# Nanobody design against Synergistota ribonuclease HII

Target, ribonuclease HII from Synergistota (possibly a single domain): MNDSLIIAGTDEAGRGPLAGPVIAAAAIVAKEQRELLLAAGLRDSKKLSAKRREELFALIRGSGVVWRAQACGAAVIDRVNILQASLWCMKRSIEKLPIKPSLILVDGNRNIPELGIPQKTIIGGDDVVPAIAAASVIAKVLRDRVMEIMDKVYPDYQFAKHKGYPSALHKSLIARWGPSPIHRLSFRGVKTEC

Starting nanobody (both chains numbered sequentially): QVKLEESGGGLVQAGGSLRLSCAASGRTSSIYVMGWFRQTPGKERELVAAINWPDGTPHYADSVKGRFTISRDNAKSTVYLQMNSLKPEDTAVYYCAALVLSPERQYWGPGTQVTVSS

This is the structural model for those sequences.
Amino acid sequence: MNDSLIIAGTDEAGRGPLAGPVIAAAAIVAKEQRELLLAAGLRDSKKLSAKRREELFALIRGSGVVWRAQACGAAVIDRVNILQASLWCMKRSIEKLPIKPSLILVDGNRNIPELGIPQKTIIGGDDVVPAIAAASVIAKVLRDRVMEIMDKVYPDYQFAKHKGYPSALHKSLIARWGPSPIHRLSFRGVKTEC
Amino acid sequence: QVKLEESGGGLVQAGGSLRLSCAASGRTSSIYVMGWFRQTPGKERELVAAINWPDGTPHYADSVKGRFTISRDNAKSTVYLQMNSLKPEDTAVYYCAALVLSPERQYWGPGTQVTVSS
């Protein structure tokens, strides 16, 4: 019985898009939950199809994994930059967990500032650390769902197709309509010339 | 709901074999993973073997690779664990577990005792 060691993993989705939020998640995956989720195919969210990510998100909820998420919108991203917005989302997702972790495993190479909990960065952690993989699936699914809602709010931009990423389609729509209220004005190629 | 019923546990001499079965009943069409965990007194429950239901891919703990085989019968919604070359350290309560997509839940059986005498 190891009830004194509670490990959470954290990861974000949406650093690259020209529009919409960055979202981070934090997840605590117990040993039994980990093994069943790995057998179900839990892995790096980028290596999963959209259908598989949704199935795994449902399995994560069904297994009773403890998790929280935090979004940060374009206006804040423009004010502080994408790196700081991402780290803030990770921090907030961890702080909102109903159980205080004893250790945080962070995807990437950047520590979360002023966290108050021991942390370790894991480069490529979403592919090798199950708690980070779970966090990556949660963040990606939630962000994709936000962008599907934004597709209905701002139908001229077709956010459901490109999820805000800088595809040829998305760039052409920015050129045609200008940036929407959820576009990241500080990102290259988003502001139109007046 | 899904209900899990284990069978096949018991007492066996070291080097012997046992076959565990776990039958799932209820809404079994949405089973995504089934598998076996075991627990000895004073220790955490640990994975023995699991099987991805859609594609049949097995997963094993290192301590049982080459000795244990997990298999499934889709028509009966049943998972099997063939345990060969049993050792005293395999003595434990063995639990069947299932991860189900709809409703999204993790289910556990009541457990079956396996005792390996030296």

All structures were computed, and the changes in binding inferred from them are predictions that no experiment has checked.

## CDR3 and the target helices

Round 1 made L99Y in the binder's CDR3, where Leu99 rested against target Leu36, Leu59 and Ser63. The mutant was expected to be a much weaker binder than the starting design. It could not be placed on the target with confidence, possibly because a rigid aromatic ring did not fit the space between the two target leucines.

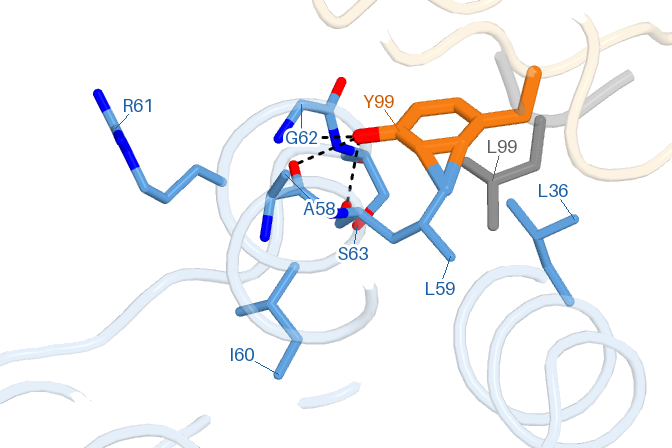
L99Y near target Leu36, Leu59 and Ser63, with the old side chain in gray, the new one in orange and target residues in blue. Each close-up shows one of several predicted models, with close polar atoms joined by dashes; a bond that most other predictions lack is treated as absent in the text.

Round 2 introduced S102G+P103S at two CDR3 positions that had no stable contact with the target. The result was expected to be a much stronger binder and became the working design. Gly102 stayed out of contact and Ser103 only grazed target Arg61 and Gly62, but binder Arg105 gained a backbone-to-backbone hydrogen bond with Gly62. Binder Gln106 also reached target Gln33 and Ser63, while Ala97 eased away from target Leu36. Adding a glycine and removing a proline may have let the loop settle more closely, though neither mutation was tested alone.

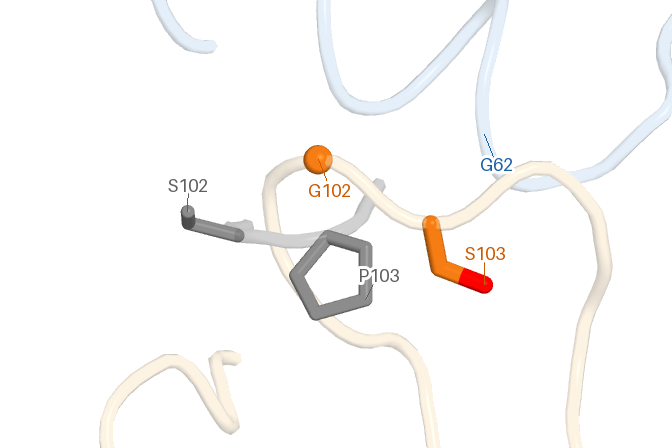
S102G+P103S shown with target Gly62.

Round 3 tried L99I, with Leu99 now touching target Leu36, Leu37, Leu59 and Ser63. A much weaker binder was predicted. Ile99 kept all four partners and added target Gly62. Elsewhere the binder gained hydrogen bonds to the target backbone, although its Leu101 lost target Glu55. These contacts did not explain so large a drop; branching next to the backbone may have suited the site poorly.

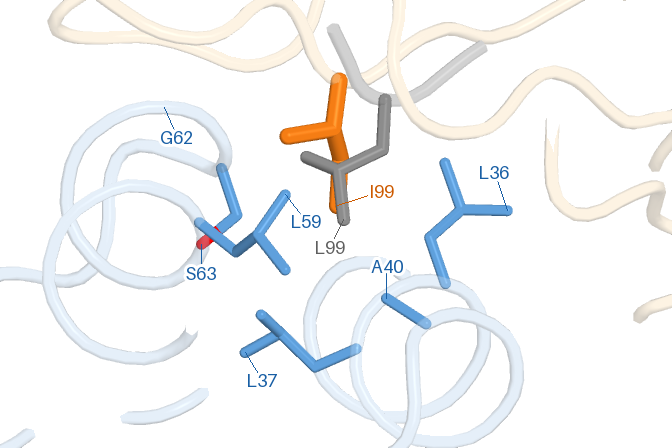
L99I among target Leu36, Leu37, Leu59, Gly62 and Ser63.

In round 4, Q106D replaced a CDR3 glutamine that lay against target Gln33, Leu36 and Ser63. Expected binding was about the same, and the mutation was not kept. Asp106 made only a backbone hydrogen bond with target Gly62. New contacts from binder Arg45 to target Glu32 and from binder Ala97 to target Leu36 may have offset the lost packing.

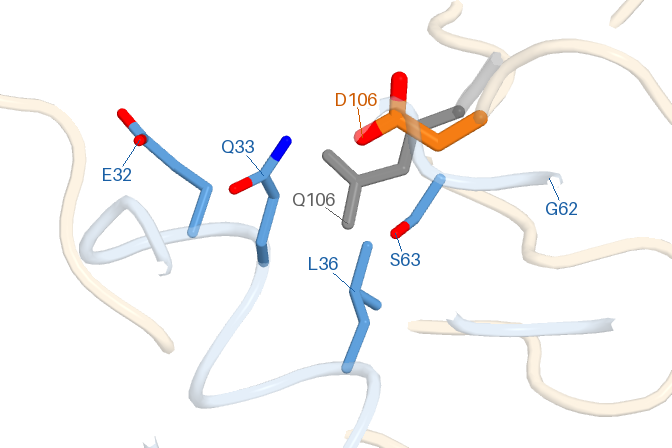
Q106D beside target Gln33, Leu36, Gly62 and Ser63.

## CDR1 and CDR2

Round 5 made Y32V in CDR1. Tyr32 touched target Ala40 and Leu59 and formed hydrogen bonds with target Arg52 and Glu55. The variant was expected to be a weaker binder than the working design. Val32 preserved both nonpolar contacts, so the likely cost was having no polar group to offer the charged residues nearby.

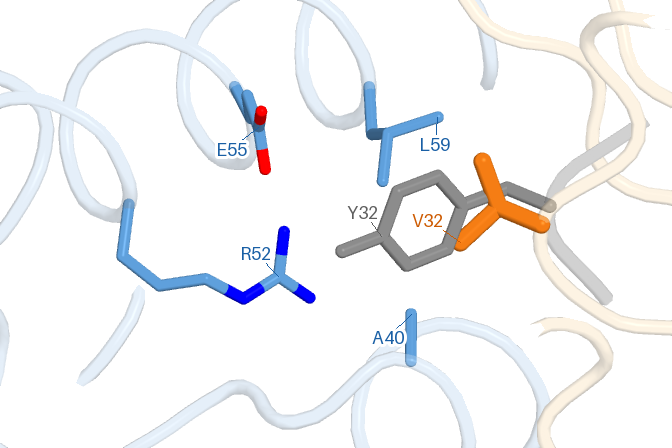
Y32V with target Ala40, Arg52, Glu55 and Leu59.

Round 6 tested Y32I on the same tyrosine, with its mix of packing and hydrogen bonds. This too was predicted to give a weaker binder. Ile32 touched target Ala40 and Leu59 without either hydrogen bond, and binder Leu99 lost its contact with Leu59. An extra carbon apparently could not stand in for a polar tip.

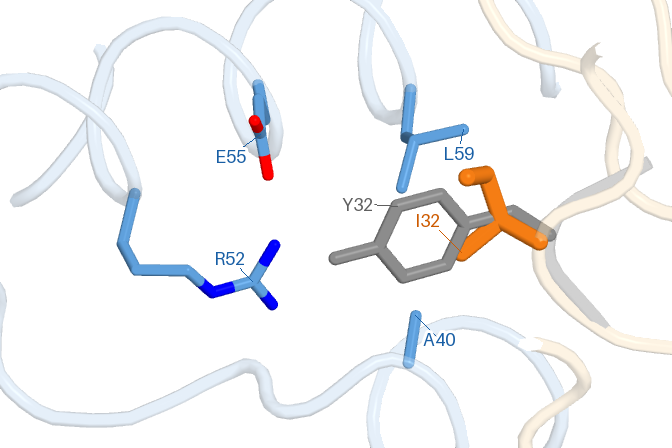
Y32I near target Ala40, Arg52, Glu55 and Leu59.

Round 7 brought Y32L, again replacing the tyrosine that spanned target Ala40, Arg52, Glu55 and Leu59. This design was expected to be a much weaker binder, and Tyr32 stayed. No reliable complex emerged, so there were no contacts to show why leucine fared worse than the other two aliphatic residues.

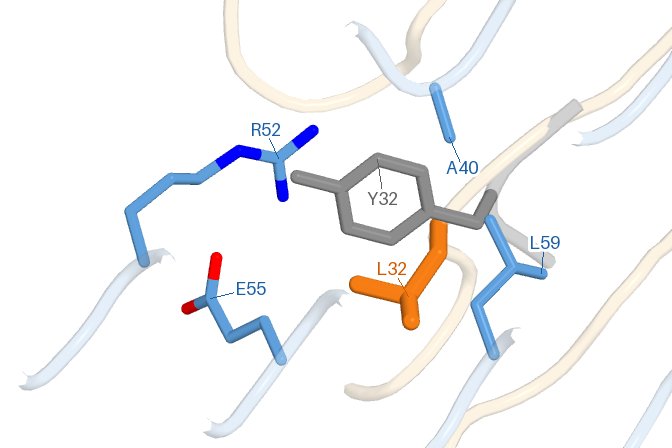
Y32L alongside target Ala40, Arg52, Glu55 and Leu59.

Round 8 moved to CDR2 with P58T, at a proline that made no lasting target contact. The mutant was expected to be a comparable binder and was not carried forward. Thr58 also stayed clear of the target. Binder Asn52 and His59 gained hydrogen bonds to the backbone of target Ala40 and Ala39, respectively, while binder Phe37 and Leu99 lost some packing. The gains and losses may have cancelled.

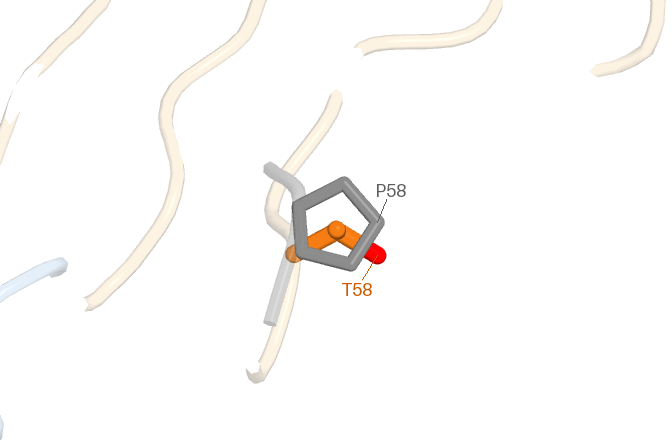
P58T, with no target residue close enough to be drawn.

## The surface around target Leu36 and Leu59

Round 9 applied L99Q to the leucine seated among target Leu36, Leu37, Leu59 and Ser63. The prediction was for a much weaker binder. Gln99 held on to Leu59 and Ser63 but lost Leu36 and Leu37, probably because a polar amide was a poor partner for this nonpolar patch. Together with the tyrosine and isoleucine results, this suggested that the site needed both the shape and the hydrophobicity of leucine.

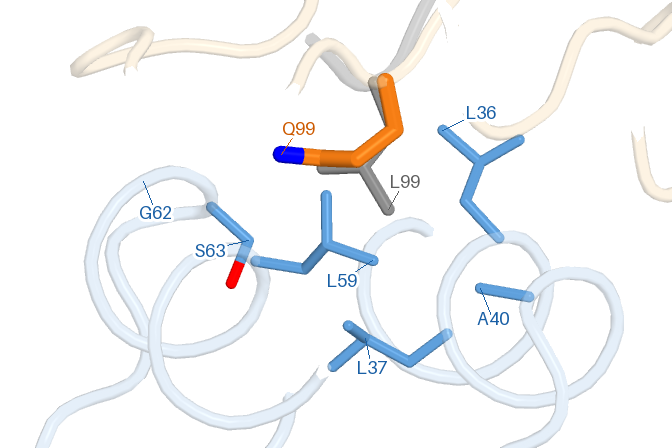
L99Q among target Leu36, Leu37, Leu59 and Ser63.

In round 10, L101N changed a CDR3 leucine that leaned on target Glu55 and Leu59. The variant was expected to be a much weaker binder. Asn101 only brushed target Glu55, Ala58 and Leu59, suggesting that the smaller, polar side chain could not cover this helix as leucine had.

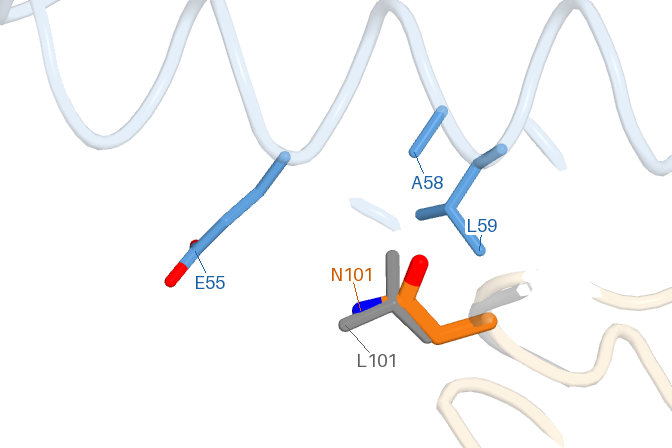
L101N next to target Glu55, Ala58 and Leu59.

Round 11 combined A50V+A97N. Ala50 in CDR2 lightly touched target Ala39, and Ala97 in CDR3 did the same with target Leu36. A much weaker binder was expected, and its placement on the target was uncertain. Larger side chains may have crowded the target helix, but the effect could not be assigned to either mutation.

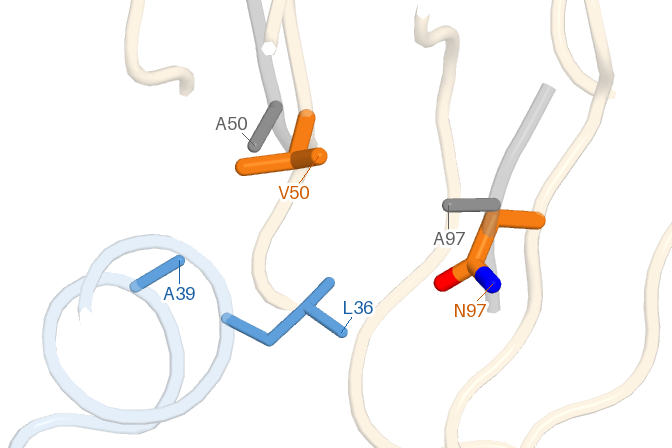
A50V+A97N with target Leu36 and Ala39.

Round 12 made Y32R, replacing the tyrosine that contacted target Ala40 and Leu59 and hydrogen-bonded to Arg52 and Glu55. The mutant was expected to be a stronger binder and became the working design. In this model Arg32 retained only the Leu59 contact, while binder Val33 gained target Leu36. Those contacts did not fully account for the gain. Unlike valine, isoleucine and leucine, arginine has a long stem ending in a polar group, and its positive charge may have suited nearby target Glu55.

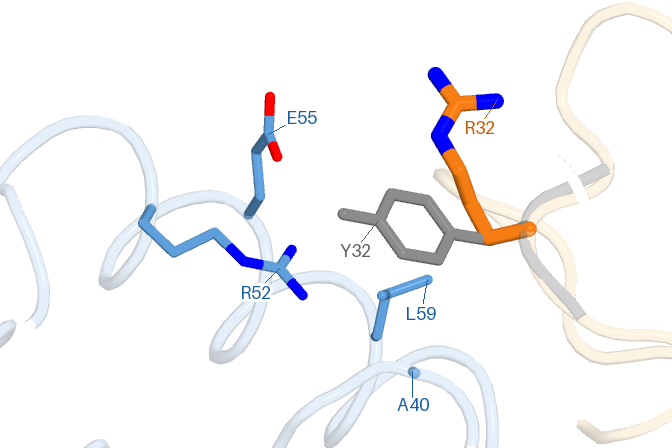
Y32R with target Ala40, Arg52, Glu55 and Leu59.

Round 13 paired V33L+L101I. Binder Val33 sat against target Leu36, Ala39 and Ala40, and binder Leu101 against target Leu59. The pair was predicted to make a much weaker binder. No dependable binding arrangement was found. Extra bulk at position 33 or altered branching at 101 could have spoiled the fit, and the round did not separate them.

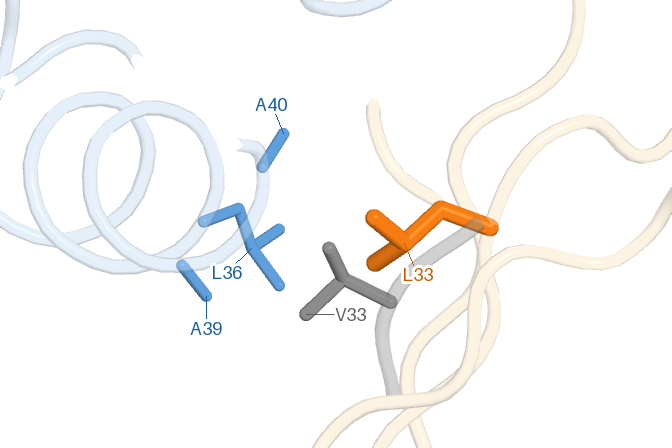
V33L near target Leu36, Ala39 and Ala40.

Round 14 tested L101V, shortening the side chain that met target Leu59. The result was expected to be a weaker binder. Val101 still reached Leu59, but binder Leu99 no longer did, and binder Gln106 lost a backbone hydrogen bond with target Gly62. Leucine at position 101 may therefore have helped to hold the rest of CDR3 in place.

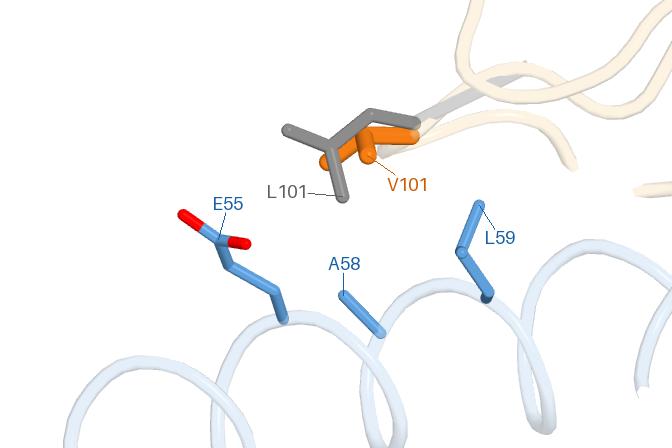
L101V beside target Glu55, Ala58 and Leu59.

## CDR3 near target Gly62

In round 15, Q106I replaced the glutamine that touched target Gln33, Leu36 and Ser63 and shared a backbone hydrogen bond with Gly62. A stronger binder was expected, and the mutation joined the working design. Ile106 lacked that hydrogen bond but kept the three packing partners and added target Glu32. A nonpolar side chain plausibly made a better match for Leu36 and the carbon stems of its polar neighbors.

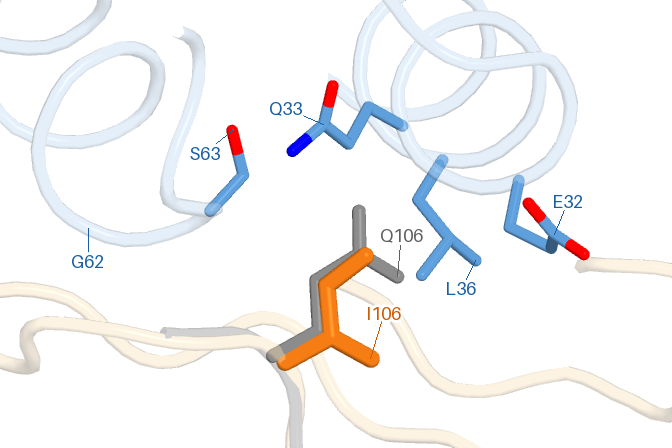
Q106I with target Glu32, Gln33, Leu36, Gly62 and Ser63.

Round 16 made E104D at a CDR3 glutamate that only skimmed target Arg61 through Gly64. Predicted binding was essentially unchanged, so Glu104 stayed. Asp104 made the same faint contacts, suggesting that the length of this acidic side chain mattered little.

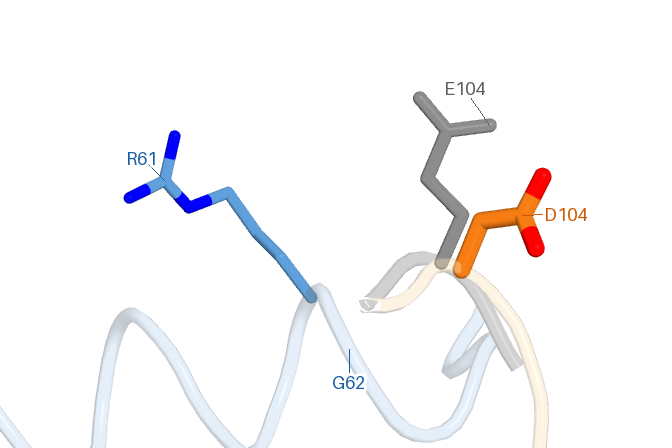
E104D near target Arg61 and Gly62.

## The interface as a whole

The best design carried Y32R+S102G+P103S+Q106I and was expected to be a much stronger binder than the starting nanobody.

Its sequence: QVKLEESGGGLVQAGGSLRLSCAASGRTSSIRVMGWFRQTPGKERELVAAINWPDGTPHYADSVKGRFTISRDNAKSTVYLQMNSLKPEDTAVYYCAALVLGSERIYWGPGTQVTVSS

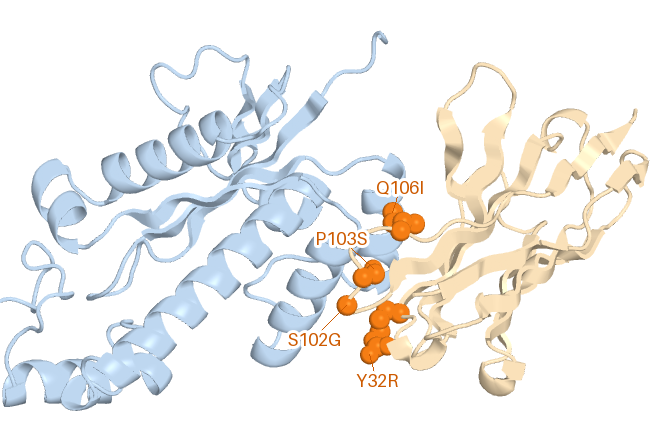
The final complex, with the target in pale blue, the binder in pale orange and side chains that differ from the start as orange spheres.

In this confidently modeled complex, binder Arg32 formed a salt bridge with target Glu55, and binder Ser103 and Arg105 both hydrogen-bonded to the backbone of target Gly62. The binder's framework residues Phe37, Leu47 and Trp108 together covered target Glu32, Glu35 and Leu36, while its CDR2 residues Asn52 and His59 met target Ala39. Those five binder positions were never varied.

The predictions favored closely fitted nonpolar packing around target Leu36 and Leu59, supplied by leucines at binder positions 99 and 101 and isoleucine at 106. Position 32 did best with a long, polar-tipped side chain, arginine ahead of tyrosine. Gly102 and Ser103 were favored as a pair, probably for the loop shape they allowed, while the substitutions tried at 58 and 104 made little difference. The predictions argued against purely aliphatic residues at 32, polar or beta-branched residues at 99 and 101, and tyrosine at 99. Larger side chains at 33, 50 and 97 also looked risky, although that evidence came only from paired mutations.